A binder at this site on a bacterial ABM domain-containing protein faces a mixed chemical problem. Helix, loop and strand lie side by side, presenting greasy side chains, charged groups and exposed backbone, and any polar group that gets covered gives up water and needs a new partner.

The target sequence is: MYSRNVSFKLKAKSAAEFTKILEGEVIPLLRRQRGFDDAISFIAPERNEAVTISLWNKKEDAETYNQKTYPEILRALSRVIEGTPKVETFEVGNSTSHQIAASAVGC

The starting binder, a nanobody, is: QVQLQESGGGLVQAGGSLRLSCAASGSISSTDIMTWYRQAPGKQREWVATMLTPDVSNYASSVEGRFTLSRDNAKNTVYLQMNSLKPEDTAVYYCNLQRGTVQYWGQGTQVTVSS

In silico complex, binder last:
Amino acid sequence: MYSRNVSFKLKAKSAAEFTKILEGEVIPLLRRQRGFDDAISFIAPERNEAVTISLWNKKEDAETYNQKTYPEILRALSRVIEGTPKVETFEVGNSTSHQIAASAVGC
Amino acid sequence: QVQLQESGGGLVQAGGSLRLSCAASGSISSTDIMTWYRQAPGKQREWVATMLTPDVSNYASSVEGRFTLSRDNAKNTVYLQMNSLKPEDTAVYYCNLQRGTVQYWGQGTQVTVSS
């Protein structure tokens, strides 16, 4: 299982609109993606910051999402974000919500 | 590995125009994110404009309506058209390209706007 973590700087006073766009446009689009598993967003409105974490069954699914669909996510968010969203990727090590293969983490 | 070279800076009177160029050493993908930042002496670097996709851009409120991003894929170049320049726009302008998780920076070009 693979995570895609995106850090955003938000325009001033845009945290509520960012959350609305996530719920109304971004999350429905993610749910239709092959290999999409789960997503969570974190909002720090006083710092105008947000982080989204999406979980994917395979690295290839997240890469296809990045190539084919993430541009539409950026289009939907364009009016509420500033600068370049920072993208980081990880292999999921442990989860209380998801079954992670023990051989991947040495357990 | 991508190398970025900014050009087109210089001295201009207030109300004038400049076009900055950011030339990449290879092809710019449609998923690459191109951003301009600027830094005045003694200040923190600030965001100016981002080309999030080939056809979607956003701008800092201080430059919106005056600055415009464009690209020429055949030349591997992104442009920042700067109109109605003000003394407050005086800074070193830096180009950034993000490809996936990696960011590339140019060396910067000086823009000086005299009153």

Every statement about binding here rests on computed structures and outcomes, not on experiments. Residues are numbered sequentially along each chain, without an antibody numbering scheme.

At the start, the binder's CDR2 loop meets the target from Pro71 to Gly83. CDR1 reaches target Gln67, Leu74 and Thr84, CDR3 lies along Thr84 to Glu88, and the binder's framework Trp47 rests on target Glu82 and Gly83. Each design edits the running best, initially this nanobody.

Changing leucine 52 to phenylalanine in CDR2 sharply lowers predicted affinity. The ring touches target Leu74, Ser78 and Ile81, as leucine does, but its neighbours rearrange. Despite new contacts elsewhere, binder Ile33 leaves target Thr84 and binder Thr50 leaves target Gly83, suggesting that the extra bulk shifts the fit.

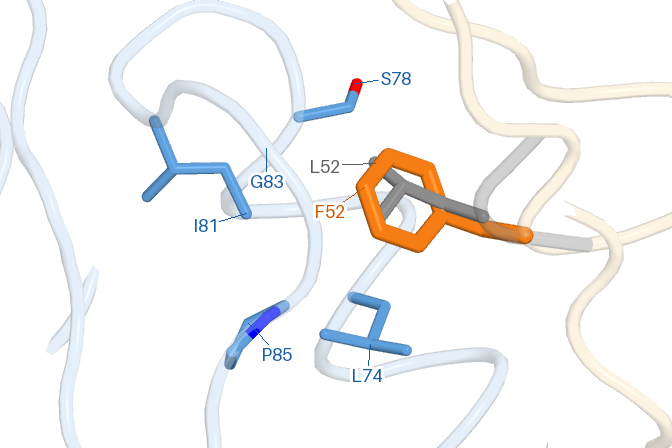
Leucine 52 to phenylalanine near target Leu74, Ser78 and Ile81, with the old side chain gray, the new one orange and target residues blue. The close-ups each come from a single predicted structure, whose polar contacts are dashed; the text counts only contacts that most of the models share.

The binder bearing serine 29 to proline in CDR1 is predicted to engage the target about as tightly as the running best does. Neither residue makes a lasting target contact, and the edit is not kept.

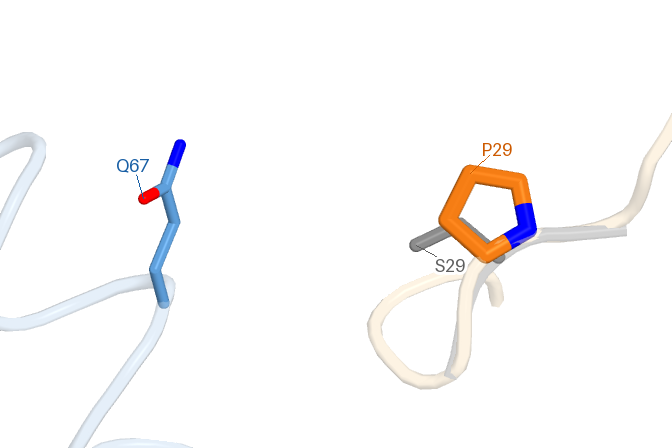
Serine 29 to proline, with target Gln67.

Editing threonine 53 to lysine in CDR2 is expected to render the binder far less potent. Threonine sits against target Pro71, whereas the lysine design has no reliable modelled placement. A long, positive side chain may be unwelcome near target Arg75, though no contacts confirm this.

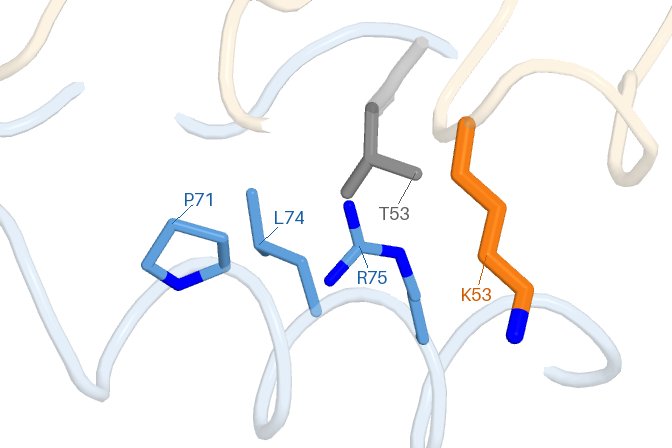
Threonine 53 to lysine, with target Pro71, Leu74 and Arg75.

Changing asparagine 58 to glycine in CDR2 greatly reduces computed affinity. The asparagine amide hydrogen bonds to the backbone of target Ser78 and Ile81. Glycine has no side chain to do so, which probably explains the loss.

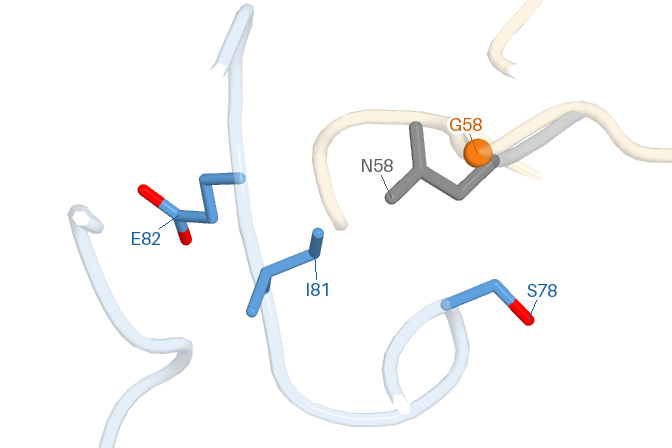
Asparagine 58 to glycine, with target Ser78, Ile81 and Glu82.

With asparagine 58 to aspartate, the binder is predicted to hold far less tightly, and its bound arrangement is uncertain. Aspartate has asparagine's shape but cannot donate hydrogen bonds to backbone carbonyls, and its charge may also repel target Glu82.

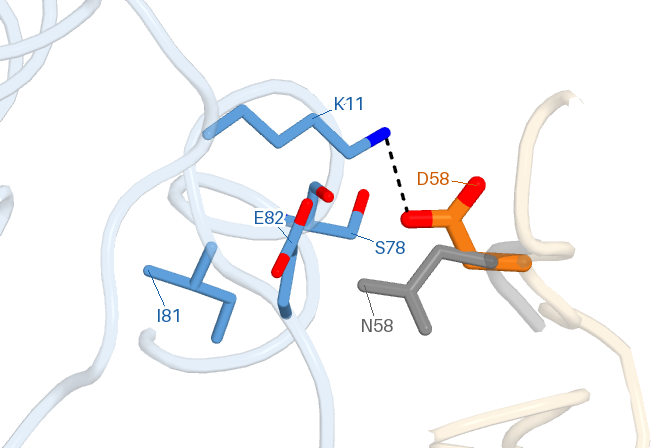
Asparagine 58 to aspartate, with target Lys11, Ser78, Ile81 and Glu82.

Threonine 53 to proline makes modelled binding much weaker. The position trades packing against target Pro71 for a backbone hydrogen bond to Arg75. Other contacts appear, but binder Thr31 leaves target Gln67 and binder Thr50 leaves target Gly83. Proline's rigid ring may reshape the loop at a cost that the new contacts cannot repay.

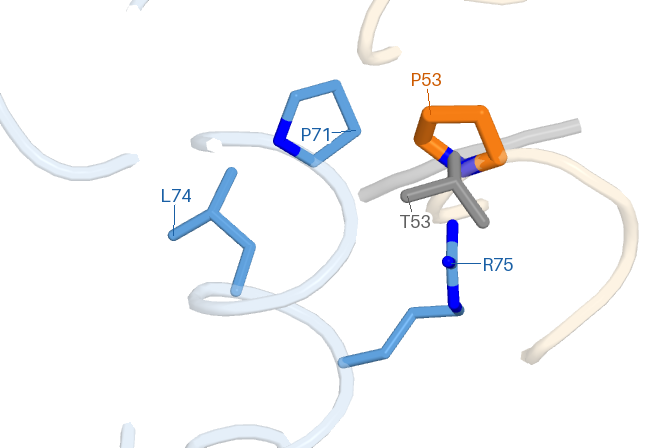
Threonine 53 to proline, with target Pro71, Leu74 and Arg75.

Introducing isoleucine 33 to methionine in CDR1 lowers predicted affinity. Isoleucine spans target Leu74 and Thr84, while methionine keeps only Thr84, and nearby CDR2 contacts shift. A flexible chain may fill this space less well than a branched one.

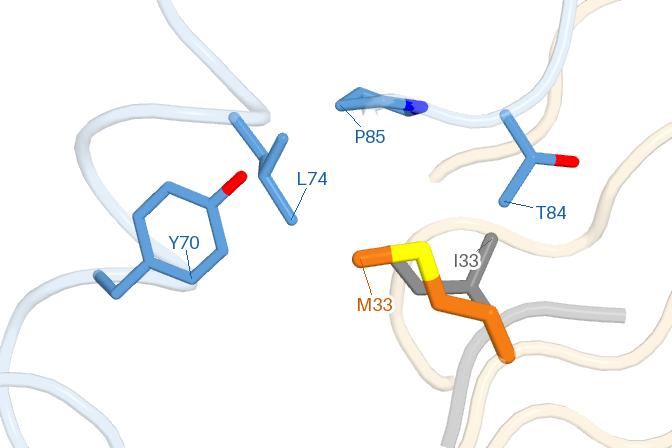
Isoleucine 33 to methionine, with target Tyr70, Leu74, Thr84 and Pro85.

The binder bearing leucine 52 to isoleucine is computed to engage far less tightly. It still meets target Leu74 and Ser78 but misses Ile81, and the salt bridge from binder Asp55 to target Arg75 disappears. These side chains are isomers, so shape appears to matter here beyond greasiness alone.

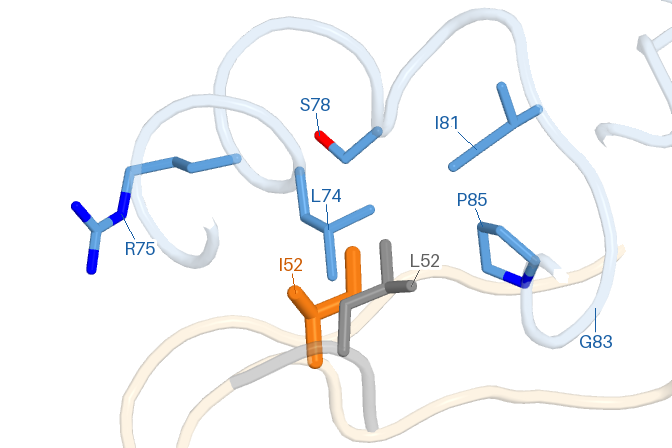
Leucine 52 to isoleucine, with target Leu74, Arg75, Ser78 and Ile81.

Asparagine 58 to histidine is expected to render the binder more potent. Where asparagine bonds to the backbone of target Ser78 and Ile81, histidine bonds to that of Ile81 and Gly83 and also lies against Ile81 and Glu82. Binder Thr50 moves its hydrogen bond and packing from target Gly83 to Thr84, and binder Leu52 releases target Ile81. The ring plausibly helps by combining polar atoms with a flat packing face. This design becomes the running best.

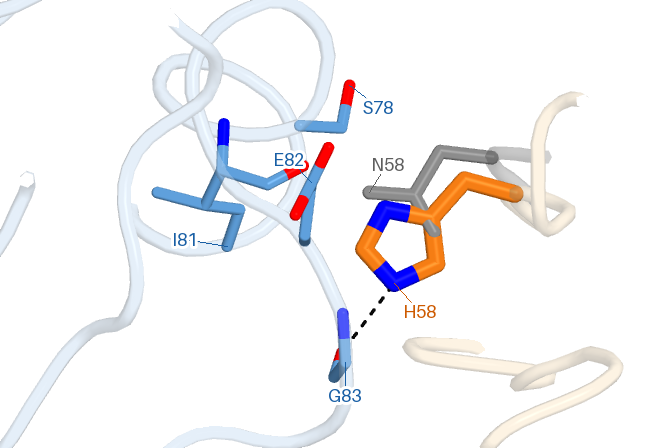
Asparagine 58 to histidine, with target Ser78, Ile81, Glu82 and Gly83.

Changing aspartate 55 to glycine in CDR2 lowers modelled affinity. The salt bridge to target Arg75 goes, as does the contact between binder Thr53 and target Pro71. Lost charge pairing and a looser loop could both contribute.

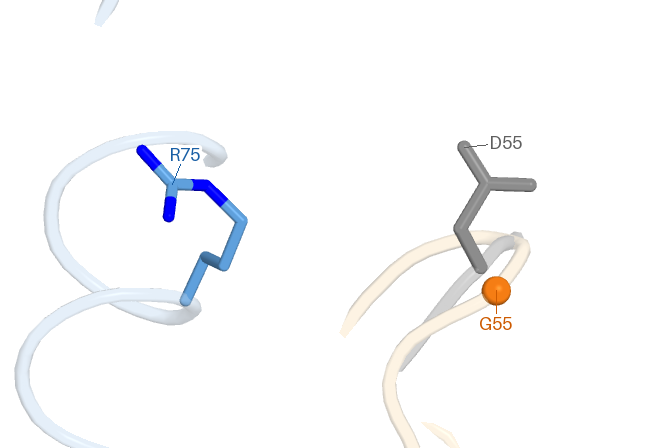
Aspartate 55 to glycine, with target Arg75.

The binder carrying threonine 50 to serine in CDR2 is predicted to engage more tightly than the running best. Serine retains the hydrogen bond to target Thr84 but gives up threonine's packing there. The contacts do not explain the gain, though removing a methyl group may ease crowding. The edit is carried forward alongside His58.

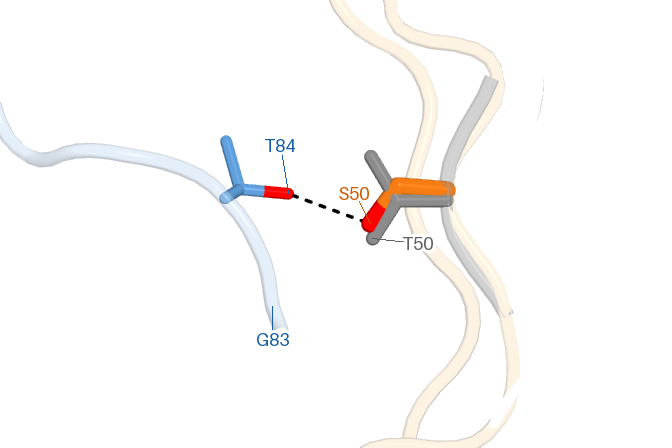
Threonine 50 to serine, with target Gly83 and Thr84.

Valine 56 to alanine in CDR2 weakens computed binding. Both residues touch target Arg75, but alanine presumably covers less of the arginine's hydrocarbon stem.

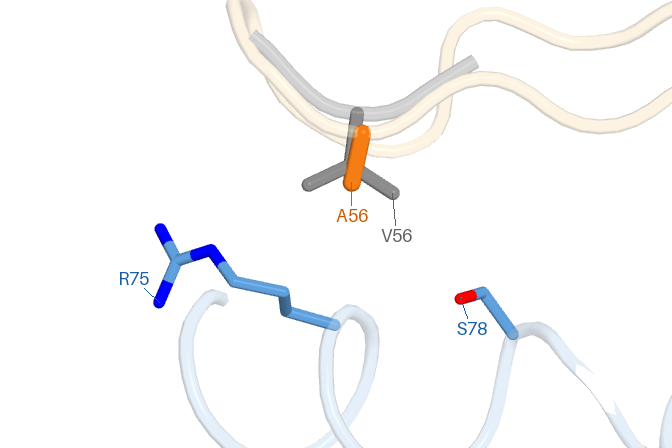
Valine 56 to alanine, with target Arg75 and Ser78.

Introducing histidine 58 to valine cuts predicted affinity steeply. Valine rests against target Ser78, but its nonpolar side chain cannot replace the hydrogen bonds to Ile81 and Gly83, a likely cause of the drop. Farther away, binder Thr31 loses target Gln67 and binder Thr101 loses target Val87.

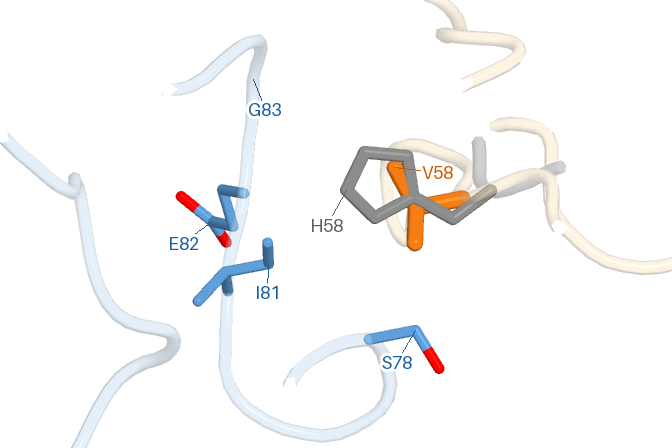
Histidine 58 to valine, with target Ser78, Ile81, Glu82 and Gly83.

With histidine 58 to threonine, the binder is expected to hold far less tightly. Threonine only grazes target Lys11, Ser78, Ile81 and Gly83. Although polar, it seems too short to bond with the backbone that histidine reaches.

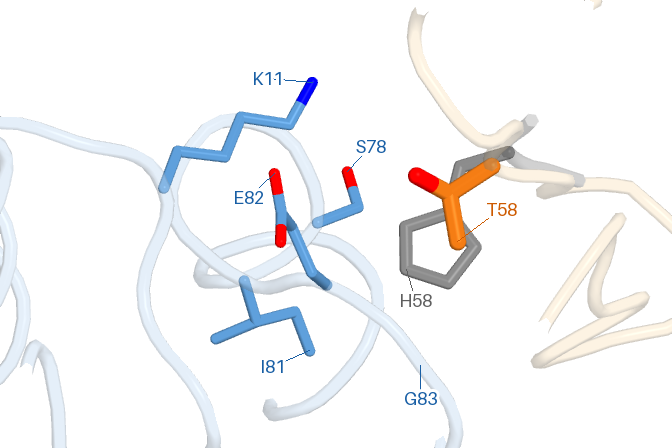
Histidine 58 to threonine, with target Lys11, Ser78, Ile81 and Gly83.

Threonine 35 to proline in CDR1 leaves the modelled binder much less potent. A hydrogen bond to target Thr84 dwindles to a glancing touch, and binder Thr101 comes away from target Val87 and Glu88. Proline lacks both the hydroxyl and a backbone NH, so it may also disturb the nanobody's own structure.

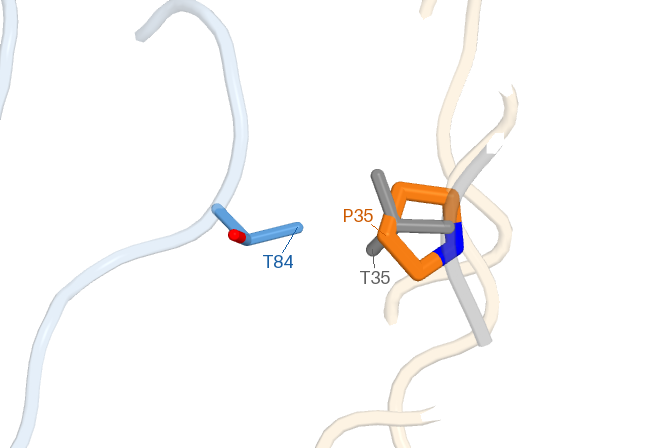
Threonine 35 to proline, with target Thr84.

Changing histidine 58 to tyrosine greatly lowers predicted affinity. No dependable bound arrangement emerges to compare with histidine's hydrogen bonds and packing. The longer side chain may simply not fit against the target loop.

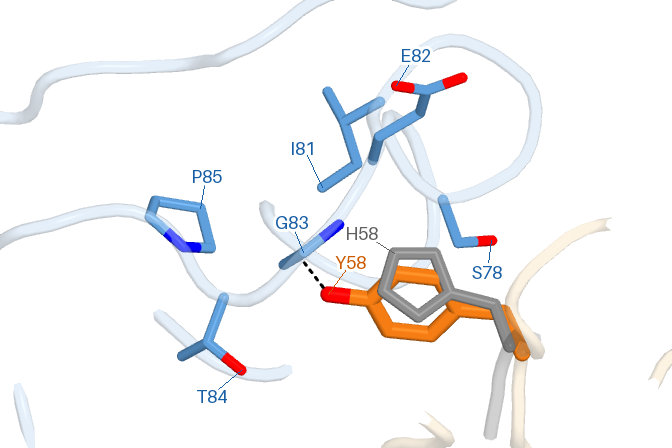
Histidine 58 to tyrosine, with target Ser78 and Ile81 through Pro85.

The best design overall combines asparagine 58 to histidine with threonine 50 to serine. Its interface is confidently modelled, and it is predicted to bind more tightly than the starting nanobody.

Its sequence is: QVQLQESGGGLVQAGGSLRLSCAASGSISSTDIMTWYRQAPGKQREWVASMLTPDVSHYASSVEGRFTLSRDNAKNTVYLQMNSLKPEDTAVYYCNLQRGTVQYWGQGTQVTVSS

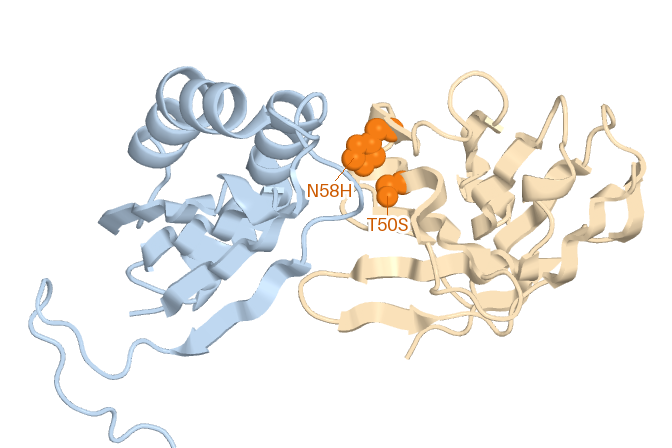
The final complex, with the target pale blue, the binder pale orange and the changed side chains, Ser50 and His58, as orange spheres.

The predictions favor a binder that meets the target's Ile81 to Thr84 loop with well-placed polar groups. Histidine is the best residue tried at binder position 58, where it both packs and hydrogen bonds to backbone. Target Thr84 pairs with small hydroxyl side chains, serine at binder position 50 and threonine at 35. Along the target helix, the preferred binder keeps Leu52 against Leu74 and Ser78, Thr53 against Pro71, and both acidic Asp55 and nonpolar Val56 against Arg75. Binder Ile33 is preferred over methionine, while its Thr31, Trp47, Gln98 and Thr101 complete the interface but remain untested.

The same predictions argue against swapping binder Leu52 for a bulkier or differently branched residue, trimming positions 55 or 56, and placing proline at 35 or 53 or lysine at 53. At position 58, they disfavor glycine, an acid, short branched side chains and a ring as large as tyrosine's.